User: The target is a type II toxin-antitoxin system HicA family toxin from an unclassified Methanoculleus.

Target sequence: MSRRPANRKARYHQISSTRSISLPRHPVVSGFETIKALKKLGFSFLRQVGSHVQMRKVVEGRRLRVTIPLHDELSTATLNTIVTDVAEFEGMTKEQIYDLLR

Starting nanobody, numbered sequentially: QVQLQESGGGLVQAGGSLRLSCAASGRLDDDYEMGWFRQAPGKEREFVAAVTFIFDYTYYADSVKGRFTISRDNAKNTVFLQMNSLKPEDTAVYYCAGTRRFRISETEEYYSYWGKGTQVTVSS

The predicted pose of the binder on its target:
Amino acid sequence: MSRRPANRKARYHQISSTRSISLPRHPVVSGFETIKALKKLGFSFLRQVGSHVQMRKVVEGRRLRVTIPLHDELSTATLNTIVTDVAEFEGMTKEQIYDLLR
Amino acid sequence: QVQLQESGGGLVQAGGSLRLSCAASGRLDDDYEMGWFRQAPGKEREFVAAVTFIFDYTYYADSVKGRFTISRDNAKNTVFLQMNSLKPEDTAVYYCAGTRRFRISETEEYYSYWGKGTQVTVSS
């Protein structure tokens, strides 16, 4: 029911220009793709506030609320924040979460 | 691309009901948001109702809340608009619209696919 204006848009794209053995690859993903991955992890729709979707998961008295901007391409900073919070909550590595976004 | 075809329009007395259908020519997976817009003569096309497929989240224009219900049948790629307690001011051409990239927005510019429309006329 609540309708709120969008307050943040960020775009981030990490390009590997080298054949570095240790350079990590970060996916370029949309807000929609992130929402789909979180739904597969058991997060549920909570509300939309402006151009941001909030999702929540509750497990054994613990809960995590995640805010996902509805952008065609999430900034690396935004995506890393989401991935970090979800990984900690799920007891997974960040790499495992990034793999779900591919 | 996806083609949309509305049906179910017609003439009805005020207070009556109609059910509109929108059949899609292609698969409507969870990526889709589908909605209904309407345009009365001499007026701008306006939002009526929409459903996001990934959440089955529905939302409505204030003018139709409590009277109209949007729903879908995943097995048949069909979206419905149940219109109850119809009023003369509901008279319009009703358009089914869709997009693969949902935004949960009443703005018609976010919708990529449009049907040709079906006339609904509510007599007093």

Expert: All structures and changes in binding discussed here are computed predictions, unconfirmed by experiment.

User: What does I54W do in the nanobody's CDR2?

Expert: I54 has no assignable contacts, because the starting design cannot be placed reliably on the target. The mutation is predicted to be deleterious. The variant has no reliable pose either, so contacts cannot explain why.

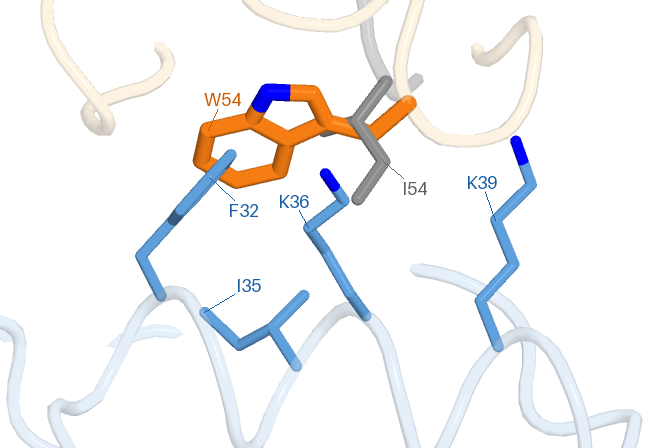
I54W near target I35, K36 and K39, with the old side chain gray, the new one orange and target residues blue. In every panel, a dashed line is a polar contact in that particular model; the text counts only contacts that most of the models share.

User: What about I54M/Y57H, both in CDR2?

Expert: Neither original residue has defined contacts. The pair is predicted to improve binding and becomes the best design so far. M54 lies against target K36 and K39, while H57 meets target F45 and hydrogen-bonds to Q48. Flexible methionine may suit the lysines' hydrocarbon stems, but neither mutation can be credited alone.

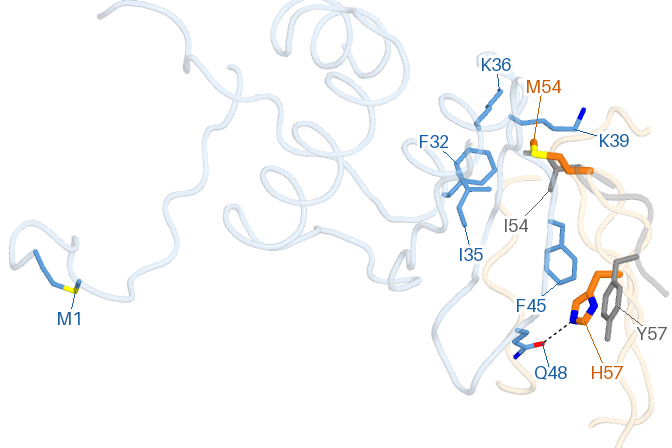
I54M/Y57H with target K36, K39, F45 and Q48.

User: And adding E33S/F55I?

Expert: Binder E33, in CDR1, has no consistent partner, whereas F55 in CDR2 touches target I35, K39, F45 and M55. This variant is predicted to be strongly deleterious, with no dependable pose. Poorer hydrophobic packing may contribute, though either mutation could be responsible.

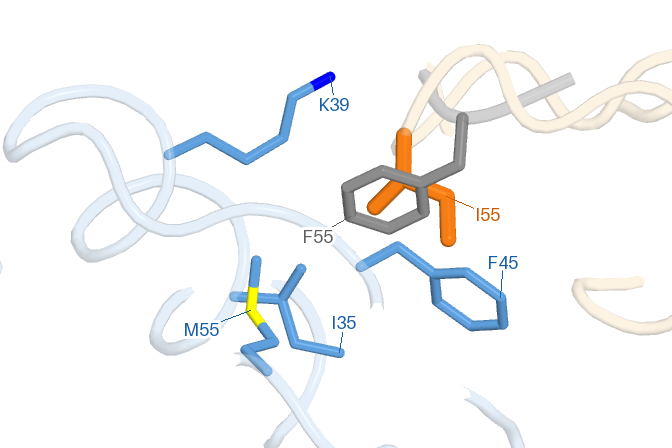
F55I with target I35, K39, F45 and M55.

User: How does F102M fare in CDR3?

Expert: F102 rests against target F32 and I35. Methionine is predicted to impair binding severely. The pose becomes uncertain, suggesting that this helical patch needs the broad, rigid ring.

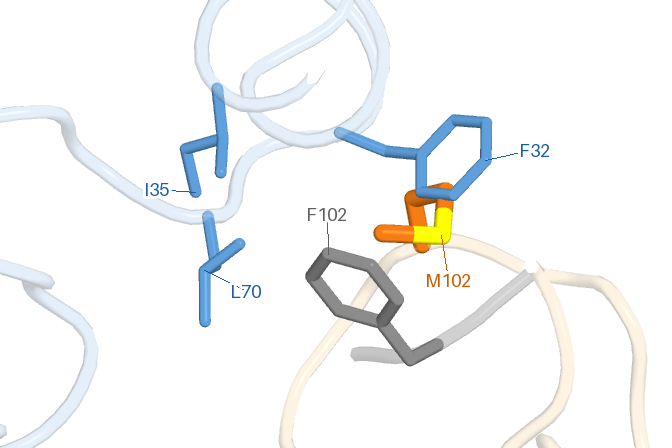
F102M overlaid on the earlier pose, with target F32, I35 and L70.

User: What happens with F55D?

Expert: F55 covers target I35, K39, F45 and M55. Aspartate is predicted to be highly deleterious. No reliable placement remains, probably because burying a charge on this mostly hydrophobic surface is costly.

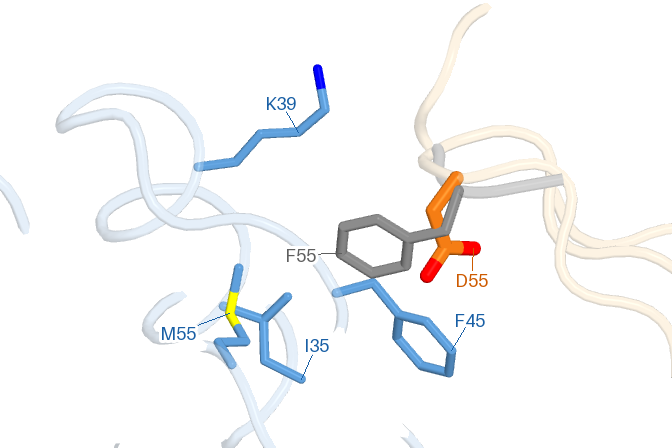
F55D overlaid on the earlier pose, with target I35, K39, F45 and M55.

User: And D31Q in CDR1?

Expert: D31 touches target F32 and forms a salt bridge with K36. The mutation is predicted to impair binding greatly and leaves the pose unresolved. Glutamine can hydrogen-bond, but its lack of charge likely matters beside the lysine.

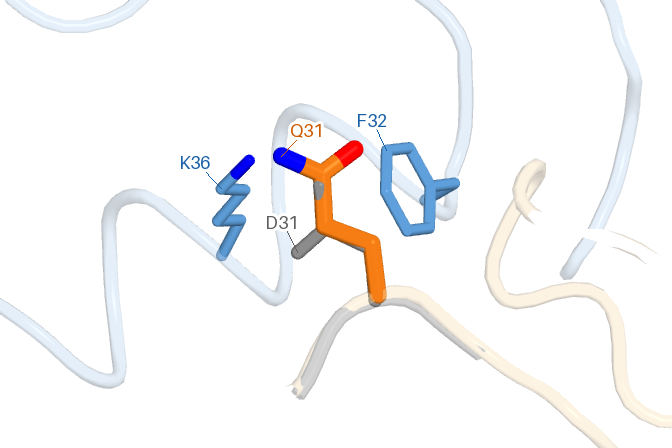
D31Q overlaid on the earlier pose, with target F32 and K36.

User: What about D31A?

Expert: It replaces the same partner of target F32 and K36, and it too is predicted to be strongly deleterious, without a clear pose. Two quite different uncharged replacements now point to the salt bridge as important.

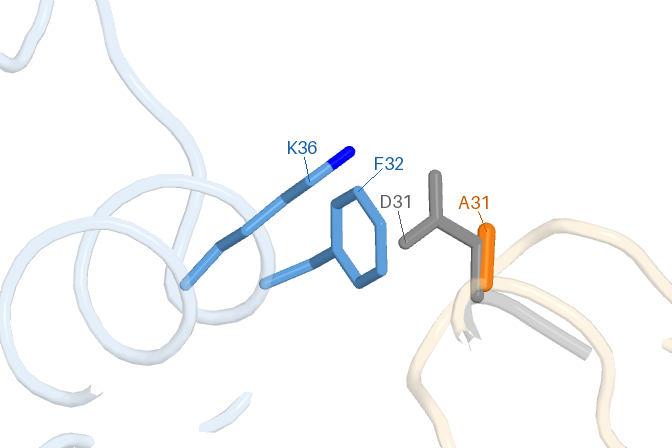
D31A overlaid on the earlier pose, with target F32 and K36.

User: How about F55W/R101S?

Expert: F55 occupies the patch around target I35 and F45, while R101 in CDR3 hydrogen-bonds to target S30 and leans on F32. Together the mutations are predicted to impair binding sharply, and the placement becomes unreliable. Tryptophan may be too bulky, serine too short, or both.

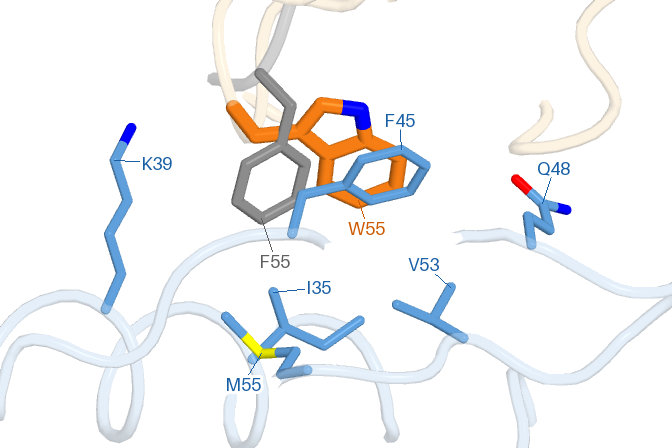
F55W with target I35, K39, F45 and M55.

User: What does R103I do?

Expert: R103, in CDR3, forms a salt bridge with D72 in a target loop. The predicted effect is strongly deleterious. No convincing pose emerges, plausibly because isoleucine offers the carboxylate neither a charge nor a hydrogen bond.

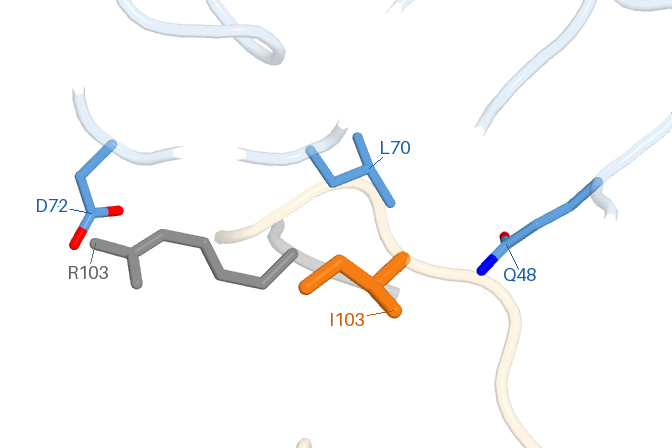
R103I with target Q48, L70 and D72.

User: And F55L?

Expert: The phenylalanine contacts target I35, K39, F45 and M55. Leucine is predicted to be beneficial, so it joins I54M/Y57H in the best design so far. L55 keeps only I35 and F45, and binder D31 stops packing against target K36 while retaining their salt bridge. These losses do not explain the gain, though a smaller hydrophobic side chain may fit more comfortably.

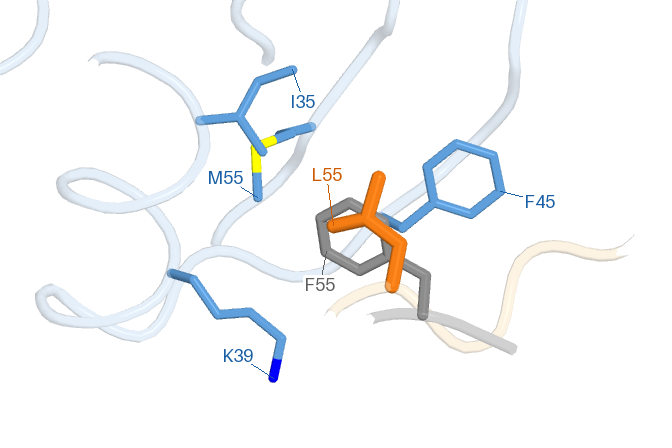
F55L with target I35, K39, F45 and M55.

User: What about R103E?

Expert: R103 still pairs with target D72. Reversing its charge is predicted to impair binding severely. The nanobody cannot be placed with confidence, consistent with repulsion between the two carboxylates.

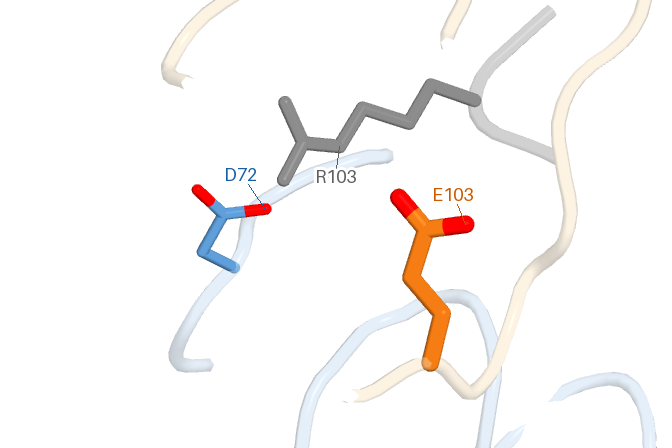
R103E overlaid on the earlier pose, with target D72.

User: How does T52V fare?

Expert: T52, in CDR2, makes no persistent contact with the target. Valine is predicted to improve binding and is carried into the best design so far. It makes no persistent contact either, so the interface offers no explanation. Exchanging a hydroxyl for a methyl might help settle the loop.

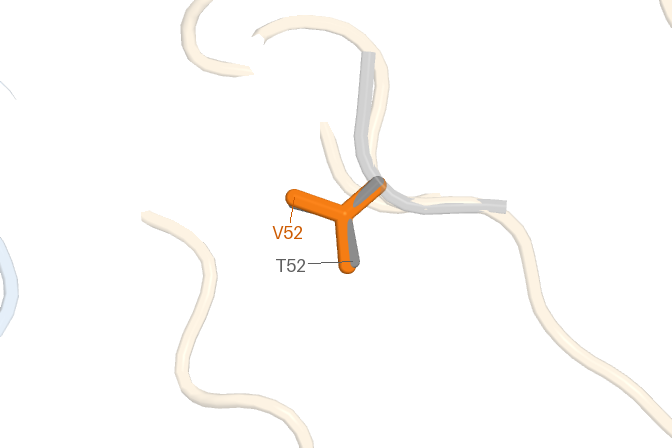
T52V, with no target residue close enough to draw.

User: What happens with D31E/L55R?

Expert: D31 touches target F32 and pairs with K36, and L55 sits against target I35 and F45. The combination is predicted to be highly deleterious, leaving no trustworthy pose. Glutamate keeps the charge but lengthens the reach, while arginine brings charge to a hydrophobic patch. Either could be at fault.

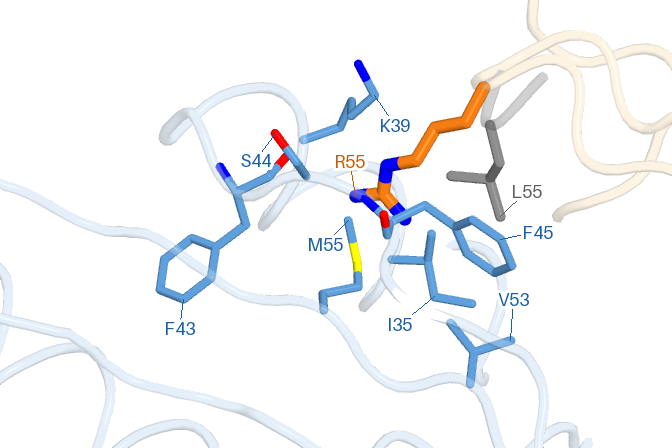
L55R overlaid on the earlier pose, with target I35, K39, F45 and M55.

User: And R103Y?

Expert: This replaces the arginine that bridges to target D72. It is predicted to impair binding, though less drastically than the other mutations here. The pose shifts, and Y103 only grazes target L70 and D72. Binder I104 gains contact with target Q48, but binder R101 loses the salt bridge it has with target E33 in the best design so far. The new packing apparently cannot make up for the lost charge pairs.

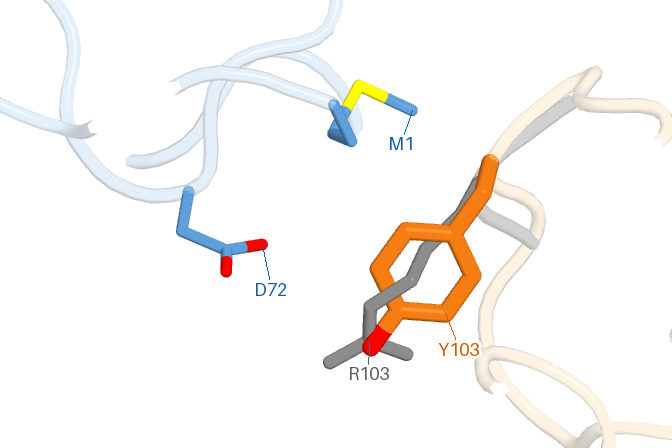
R103Y with target M1 and D72.

User: What about L55I/H57L?

Expert: L55 contacts target I35 and F45, while H57 touches F45 and hydrogen-bonds to Q48. Binding is predicted to be greatly impaired, and the pose is uncertain. Leucine cannot supply that hydrogen bond, and isoleucine's branching near the backbone may fit poorly, but their effects cannot be separated.

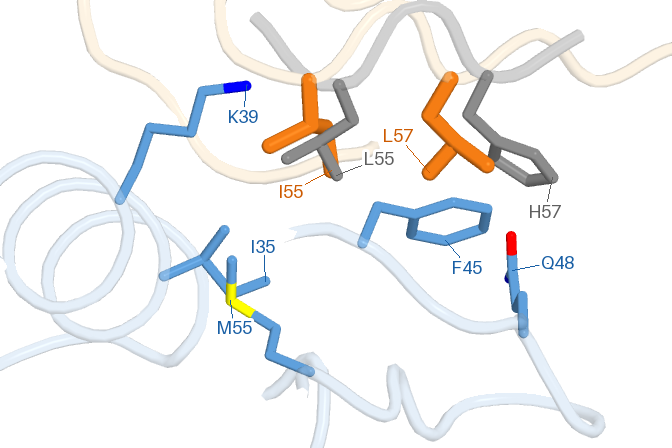
L55I/H57L with target I35, F45 and Q48.

User: How does R101I fare?

Expert: R101 lies against target F32 and pairs with target E33. Isoleucine is predicted to be strongly deleterious. The nanobody shifts, and I101 finds no steady partner. Arginine probably suits this site by combining a long stem for packing with a charged tip.

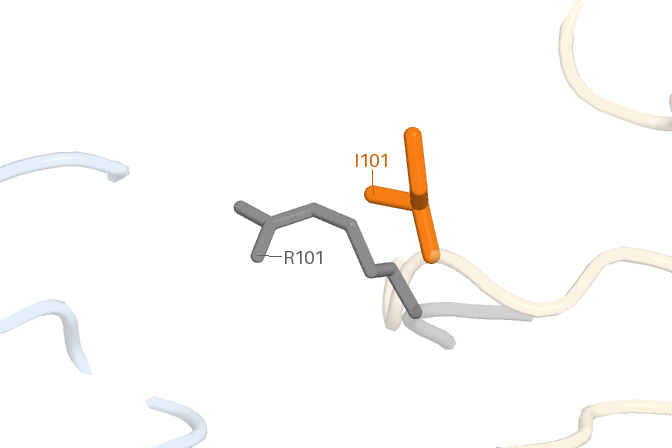
R101I, with the previous binder overlaid on the new pose and no target residue close enough to draw.

User: Which design is best overall, and what does this target want?

Expert: The best carries T52V/I54M/F55L/Y57H. It is predicted to bind far better than the start, with a confidently modelled interface.

Its sequence is: QVQLQESGGGLVQAGGSLRLSCAASGRLDDDYEMGWFRQAPGKEREFVAAVVFMLDHTYYADSVKGRFTISRDNAKNTVFLQMNSLKPEDTAVYYCAGTRRFRISETEEYYSYWGKGTQVTVSS

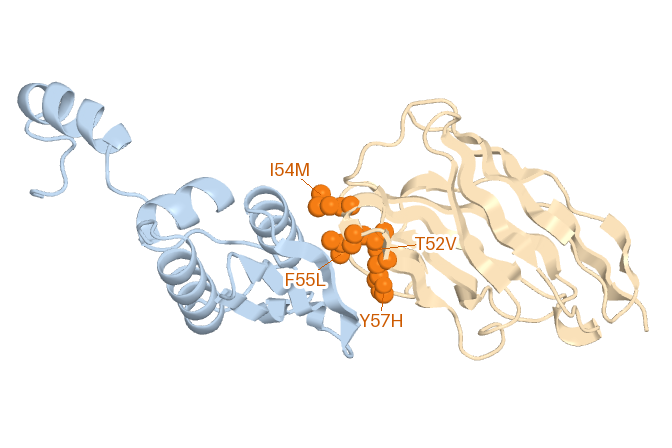
The final complex, with the target pale blue, the binder pale orange and side chains that differ from the start as orange spheres.

The predictions favor a hydrophobic center flanked by complementary charges. In the center, they favor an aromatic F102 against target F32 and I35, and leucine at binder position 55 against target I35 and F45. Binder M54 along target K36 and K39, and H57 against target F45 and Q48, are supported as a pair. V52 seems to help indirectly, and binder I104 touches target L70, although no variant tests it.

Around that center, they favor three salt bridges: binder D31 to target K36, binder R101 to target E33, and binder R103 to target D72. They argue against removing any of these charges, reversing the one at 103, trading the ring at 102 for methionine, or putting aspartate at 55. Isoleucine, tryptophan and arginine at 55 also look unfavorable, but each appears only alongside another mutation.